The target is a bacterial DeoR/GlpR transcriptional regulator, possibly a single domain of it.

Target sequence: MSFAPEVTTIVVGGILRRRTSSLVDMLSPDMLRRLHIDVAFLSCRGFTFANGMMESDLREAQLKRAMAMAAQRTVALIDTSKFGQPYTASSLLPEEVDELITGDELAPDARAQLQELGIETEYV

Starting nanobody, numbered sequentially along the chain: QVQLVESGGGSAQPGGSLRLSCAVSGSISGLKRAGWFRQAPGKQRELVARILRAGGSTNYADSVKGRFTISRDNGWNTVYLQSNSLKPEDSAVYYCNVLIVNFELNAFLSYWGQGTQVTVSS

Computed backbone of the complex, before any changes:
């Protein structure tokens, strides 16, 4: 007998972002603690090895950080153009990123730094 | 409040094995992952292995892949590093680390042990 438990997935920077006014109002730290979130997929405006995932909007950085804290596993979705692009606010430091998905054209020095940090990275 | 105490270090011959243990005391509510780091004299601390709480996914430094295994008991009261096929370059102080989410502080909190020495003779 197999039992397939429900999986709750949150994607930020896409579908949830476009419908966000009521979901953002619901996503207080207390409400996020009450949700069972298996995986959060998070995008960012830019990424640097000094400051991690960065946003130009402080509220967006705070929301993404809260979602990463609530999820059992977080996956950063960072296309290659975003590497080396600093912005105003950090959502997650590099050491706080569990898994990262990026393009297979990422420069060799950036690949080496990801490997050195031990960040589990998929190149697509 | 979380405290980590490493044990199981000591001397080994090349090709030998050691099993490191990290006793975790205090509340592990919000635990995201655990890891082992090491630091040799004159070098920077480096990741050796880490294990995510969710799903148990593991990641290893290239220098230890196939030789070292991170694991833990069901309650996360102890985190282990099984270190096989030891080499002199594995000599270092080994540190246990956990990352814990604290919603009241809106923060990720990183806790470290005091370290245990591993020495592999040449």
């Amino acid at each position: 007998m197999s039992f397939a438990p429900e999986v709750t997935t949150i994607v930020v920077g896409g579908i949830l972002r476009r419908r966000t006014s009521s979901l953002v109002d619901m996503l207080s730290p207390d409400m996020l603690r009450r949700l069972h979130i298996d995986v959060a997929f998070l995008s960012c405006r830019g990424f640097t090895f000094a400051n991690g995932m960065m946003e130009s909007d402080l509220r967006e950085a705070q929301l993404k950080r809260a979602m990463a804290m609530a999820a059992q596993r977080t996956v950063a979705l960072i296309d290659t153009s975003k590497f080396g692009q600093p912005y105003t606010a950090s959502s997650l430091l590099p050491e706080e990123v569990d898994e990262l998905i990026t393009g297979d054209e990422l420069a060799p020095d950036a690949r080496a730094q990801l490997q050195e940090l031990g960040i589990e990275t998929e190149y697509v | 409040q979380v405290q980590l105490v490493e044990s199981g270090g000591g001397s080994a011959q090349p090709g030998g094995s050691l099993r490191l243990s990290c006793a975790v005391s205090g509340s592990i509510s919000g635990l995201k992952r655990a890891g082992w780091f090491r630091q040799a004299p004159g070098k920077q601390r480096e990741l050796v292995a880490r294990i995510l709480r969710a799903g148990g996914s593991t990641n290893y430094a290239d220098s230890v892949k196939g030789r070292f295994t991170i694991s833990r008991d069901n309650g996360w009261n102890t985190v282990y590093l099984q270190s096989n096929s030891l080499k002199p370059e594995d000599s270092a102080v080994y540190y246990c680390n956990v990352l814990i989410v604290n919603f009241e502080l809106n923060a990720f909190l990183s806790y470290w042990g005091q370290g245990t020495q591993v020495t592999v003779s040449s």

All structures and binding outcomes described here come from computation, and none has been measured.

The first candidate combines K32L in CDR1 with A107I in CDR3, and predicted affinity falls sharply. In the starting design, binder Lys32 forms a salt bridge with target Asp98 and a hydrogen bond to the backbone of Ala68, while binder Ala107 only grazes Arg65 and Met69. Leucine can make neither polar interaction, which may explain the loss. However, the candidate has no reliable modelled pose, and the two changes cannot be separated.

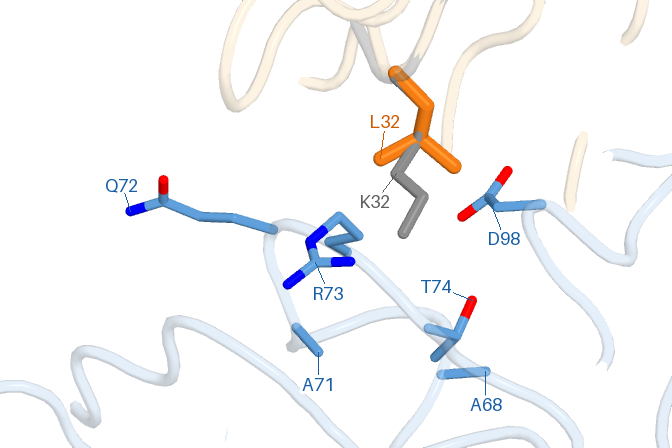
K32L overlaid on the parent pose near target Ala68, Thr74 and Asp98, with the old side chain gray, the new one orange and target residues blue. Only one of the repeated predictions is pictured each time, with dashes for its possible hydrogen bonds; the text goes by what most predictions agree on, which may be fewer bonds.

N102S, in CDR3, is predicted to stabilize the complex. Asparagine and serine both make only marginal contact with target Met69, so the local contacts do not explain the gain. Elsewhere, binder Asn59 comes to rest against target Glu120. N102S is carried forward into the parent sequence.

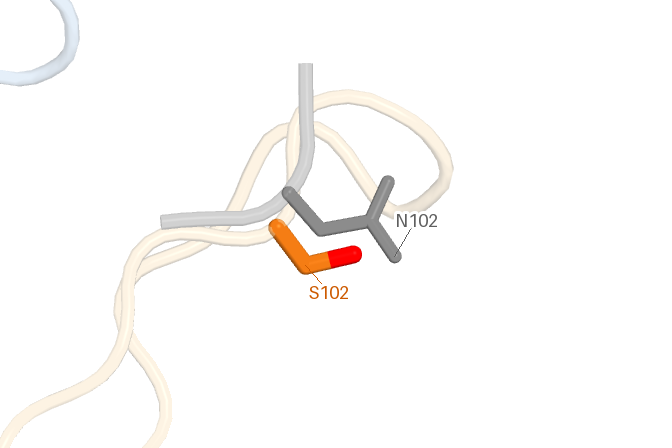
N102S, with no target residue close enough to be drawn.

Pairing K32Y in CDR1 with R50N in CDR2 is expected to hurt binding severely. In the parent, binder Lys32 pairs with target Asp98 and hydrogen-bonds to Thr74 and the Ala68 backbone, and binder Arg50 pairs with Glu120. The candidate removes both positive charges facing these acidic residues, a plausible cause of the decline. Its placement on the target is uncertain, and neither change can be blamed individually.

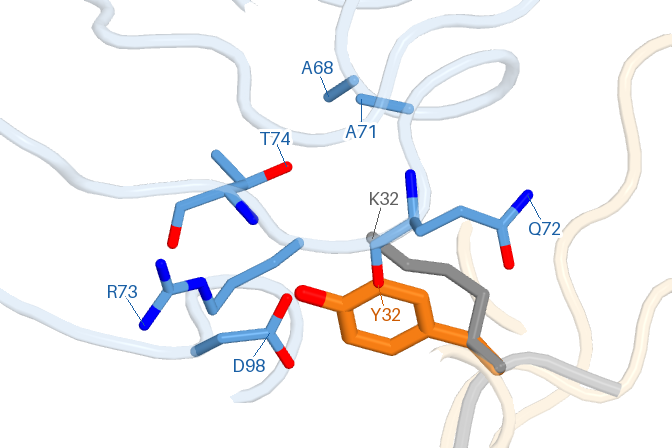
K32Y overlaid on the parent pose, with target Ala68, Thr74 and Asp98 among the surrounding residues.

With R33K in CDR1, predicted affinity is essentially unchanged. Lysine reproduces the contacts of the binder's arginine, a salt bridge with target Asp98 and a hydrogen bond to the Glu95 backbone, suggesting that either long, basic side chain suits this site. Neighboring binder Lys32 shifts from Thr74 and Asp98 toward the Ala71 backbone and Gln72. The parent sequence keeps Arg33.

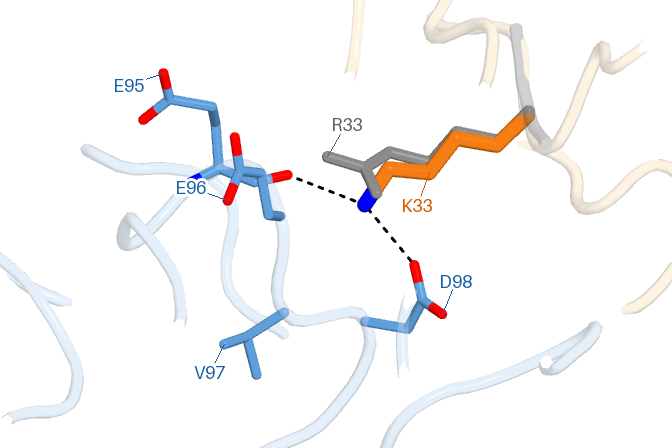
R33K beside target Glu95, Glu96, Val97 and Asp98.

R33F, at the same position, is predicted to destabilize the complex greatly. Phenylalanine has neither a charge nor a side-chain hydrogen-bond donor, and it merely brushes target Glu95 and Asp98, where arginine was anchored. Binder Lys32 also trades its bonds to Ala68 and Thr74 for one to the Ala71 backbone, and binder Arg50 loses its salt bridge with Glu120. An aromatic ring appears poorly matched to this acidic patch.

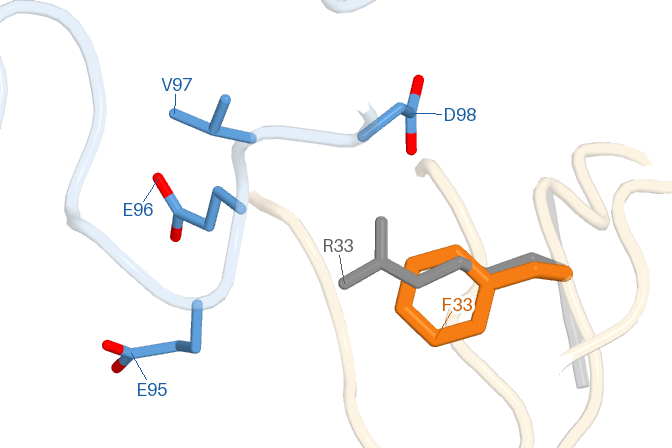
R33F and the target segment from Glu95 to Asp98.

Predicted affinity also drops steeply with R33L. No dependable pose emerges, so the contacts of the leucine are unknown. It cannot replace the bonds from arginine to target Asp98 and the Glu95 backbone, which suggests that the difficulty with phenylalanine is the missing polar, charged group more than the shape of the ring.

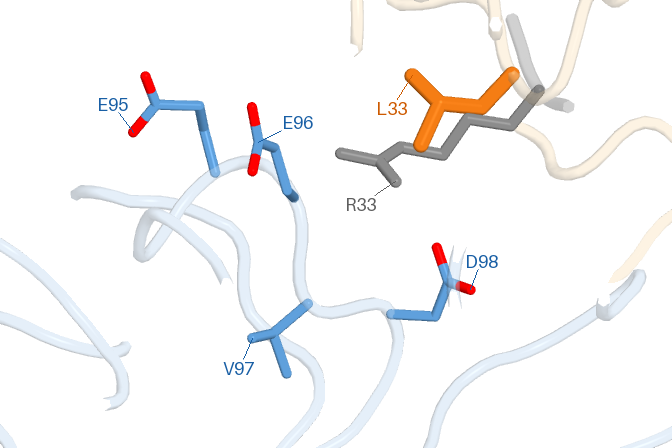
R33L shown with target Glu95, Glu96, Val97 and Asp98.

N106F, in CDR3, is expected to help binding. The binder's asparagine hardly reaches target Arg65 and Met69, whereas phenylalanine lies against both and against Leu32, Gln62 and Ala66. These helical residues offer nonpolar side chains and the aliphatic stems of polar ones, and the ring probably buries surface that asparagine left uncovered. Binder Phe103 also gains contact with target Pro29 and Leu32, and binder Glu104 with Pro29, although binder Lys32 loses its bond to Thr74. N106F joins N102S in the parent sequence.

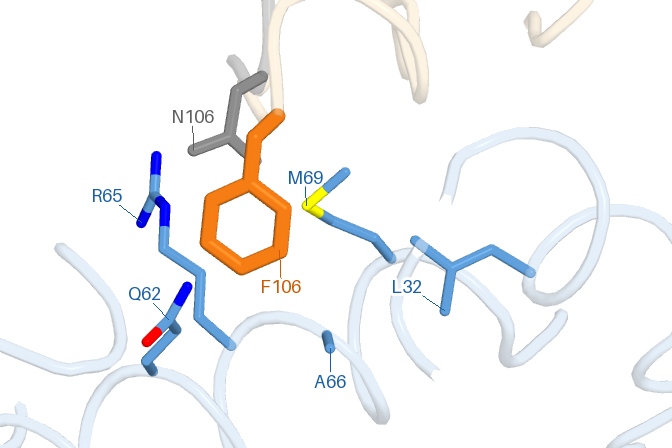
N106F among target Leu32, Gln62, Arg65, Ala66 and Met69.

A candidate carrying S57G in CDR2 and E104V in CDR3 shows a large fall in predicted affinity. Neither serine nor glycine at binder position 57 holds a consistent contact with the target. Binder Glu104, in contrast, rests against Pro29 and forms a salt bridge with the target's Arg33, and valine retains only a faint contact with either. Binder Lys32 also loses its salt bridge with Asp98. Removing the acidic side chain is the likelier cause, but glycine could also loosen CDR2, and neither change is tested alone.

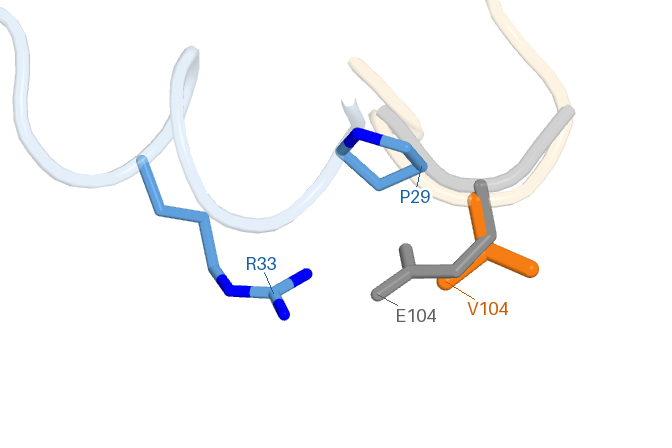
E104V next to target Pro29 and Arg33.

Together, the CDR3 changes A107L and F108S are predicted to destabilize the complex substantially. Binder Phe108 sits against target Arg65, Ala68, Met69, Leu92 and Glu96, and the much smaller serine keeps only Glu96. Leucine at 107, like alanine, stays at the margin of Arg65 and Met69. The binder gains contacts from Lys32 to Gln72, Gln44 to Glu116 and Asn59 to Glu120, while Lys32 loses its salt bridge with Asp98. The additions apparently do not make up for vacating the largely nonpolar site around the ring.

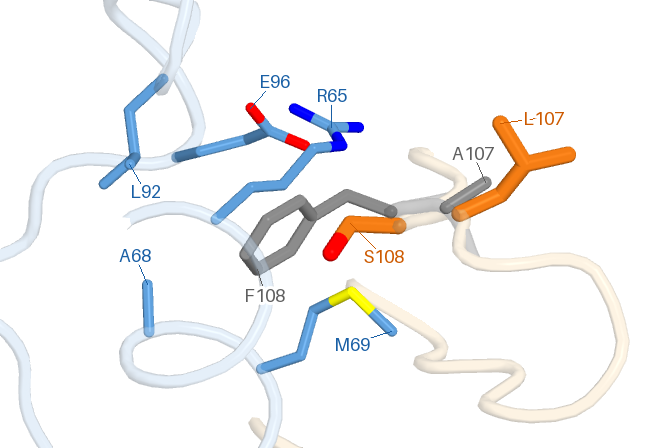
F108S and A107L with target Arg65, Ala68, Met69, Leu92 and Glu96.

A107L alone lowers predicted affinity, though less than the pair does. Both alanine and leucine only skim target Arg65 and Met69, so the extra bulk adds no useful contact, and the contacts offer no clear reason for the decline. The comparison implies that F108S contributes the further loss in the preceding candidate.

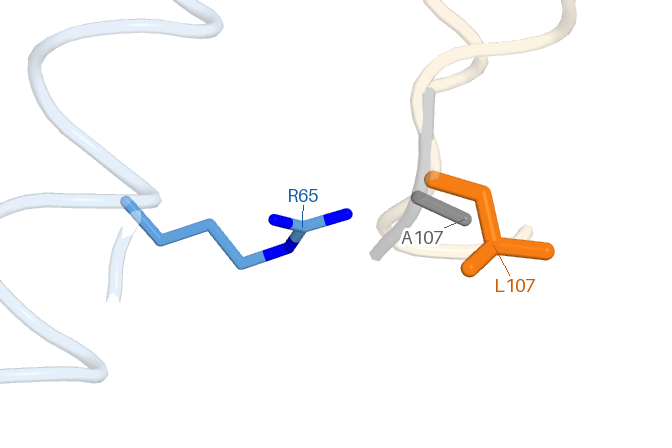
A107L near target Arg65.

F108L is expected to hurt binding heavily. Leucine preserves contact with target Met69 and Glu96 but gives up Arg65, Ala68 and Leu92, and a new contact between binder Leu99 and Glu96 does not appear to compensate. Hydrophobic character alone therefore seems insufficient at this CDR3 position, where a broad aromatic ring can span the site.

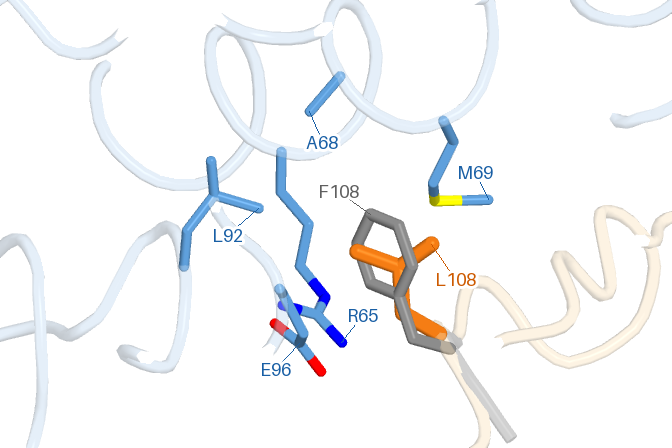
F108L facing target Arg65, Ala68, Met69, Leu92 and Glu96.

When K32H in CDR1 is combined with F108Y in CDR3, predicted affinity rises. Tyrosine keeps the ring against target Arg65, Met69, Leu92 and Glu96 and adds hydrogen bonds to the backbone of Ala68 and Met69. At binder position 32, lysine had a salt bridge with Asp98 and bonds to the Ala68 and Ala71 backbone, whereas histidine lies against Asp98 and hydrogen-bonds to it. The tyrosine hydroxyl may thus take over the Ala68 backbone while histidine maintains a polar link to the aspartate. The benefit cannot be assigned to either change, and both enter the parent sequence.

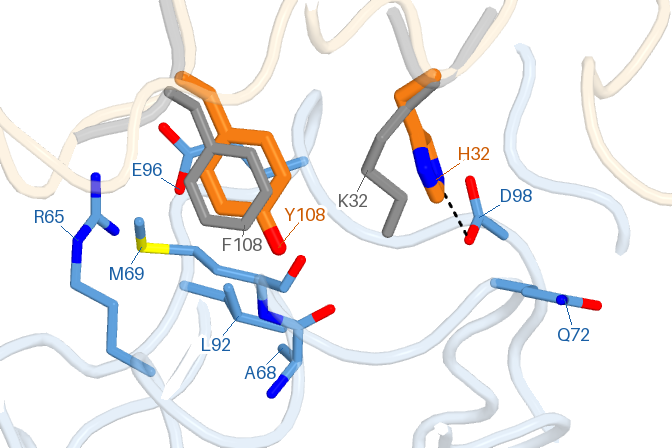
F108Y and K32H with target residues including Ala68, Met69, Leu92 and Asp98.

The CDR3 pair V101L and Y108K is predicted to destabilize the complex to a large degree. Leucine at binder position 101 contacts target Met69 just as valine does. Lysine at 108 touches and hydrogen-bonds to Glu96 but abandons the contacts of tyrosine with Arg65, Ala68, Met69 and Leu92. Binder Phe103 also separates from Pro29 and Ala70, while Phe106 gains a backbone hydrogen bond to Arg65. Loss of the ring fits the other results at 108, although a contribution from V101L cannot be excluded.

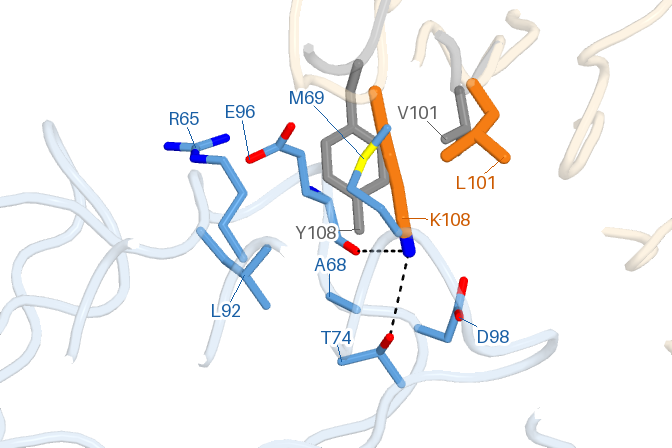
Y108K and V101L with target residues including Arg65, Met69, Leu92 and Glu96.

Predicted affinity falls with L52V in CDR2. The binder's leucine lies against target Arg73, while the shorter valine loses this contact and only grazes Gln72 and Asp98. Binder Arg50 also exchanges its salt bridge with Glu120 for hydrogen bonds to the backbone of Asp98 and Gly118. The reach of leucine probably helps seat CDR2 against the target strand that carries Arg73.

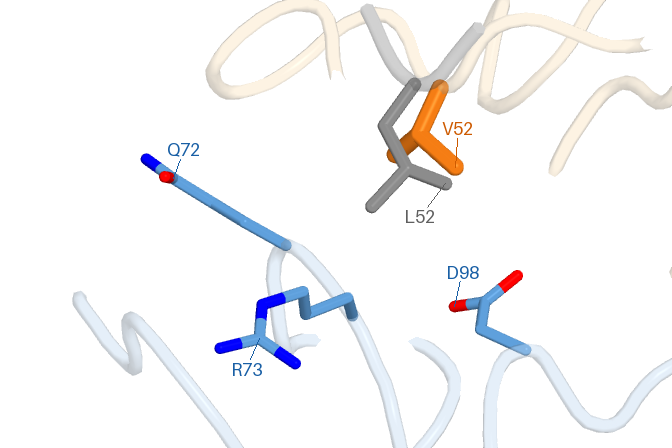
L52V near target Gln72, Arg73 and Asp98.

R33N, in CDR1, is expected to hurt binding. In the parent, binder Arg33 forms a salt bridge with target Asp98 and hydrogen-bonds to the backbone of Glu95 and Val97, whereas asparagine scarcely reaches Asp98. In CDR2, Arg50 loses Glu120 and Leu52 loses Arg73, as Arg50 and Asn59 gain contacts with Gly118. Polarity without length and positive charge appears inadequate at position 33.

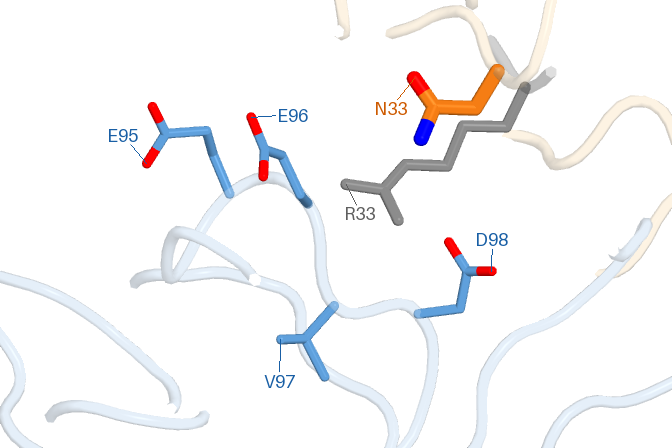
R33N opposite target Glu95, Glu96, Val97 and Asp98.

The best design is the candidate that introduced K32H and F108Y, which also carries N102S and N106F. Its predicted affinity is far higher than that of the starting nanobody, and its interface is modelled with confidence.

Final sequence: QVQLVESGGGSAQPGGSLRLSCAVSGSISGLHRAGWFRQAPGKQRELVARILRAGGSTNYADSVKGRFTISRDNGWNTVYLQSNSLKPEDSAVYYCNVLIVSFELFAYLSYWGQGTQVTVSS

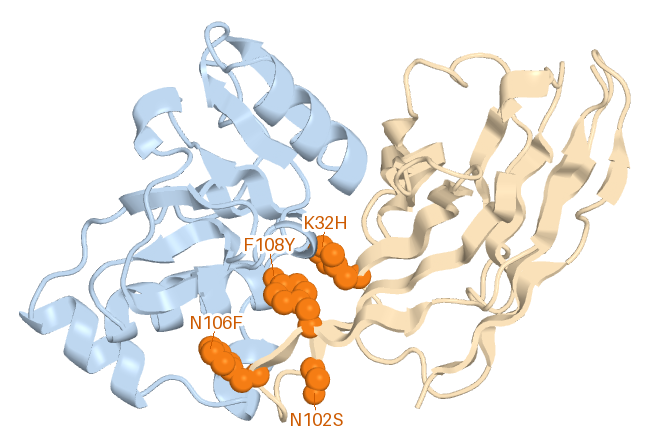
The final complex, with the target pale blue, the binder pale orange and side chains that differ from the start shown as orange spheres.

The predictions favor a binder that covers the helical surface around target Met69 with aromatic CDR3 residues. Phe106 spans target Leu32, Gln62, Arg65, Ala66 and Met69, and a ring at 108 reaches across to Leu92 and Glu96, with tyrosine adding bonds to the target backbone. Binder Phe103 and Val101 complete this patch, though neither is varied alone. Serine is preferred to asparagine at 102, for reasons that remain unclear.

Around that patch, the predictions favor polar and charged partners for the target's charges. Binder position 33 needs arginine or lysine to engage Asp98 and the nearby backbone, and position 32 accommodates histidine or lysine toward the same aspartate. Binder Arg50 opposite Glu120 and Glu104 opposite target Arg33 appear worth keeping, though that evidence comes from paired changes. The substitutions to avoid are nonpolar or short neutral residues at 33, non-aromatic residues at 108, a shorter side chain in place of Leu52, and extra bulk at 107.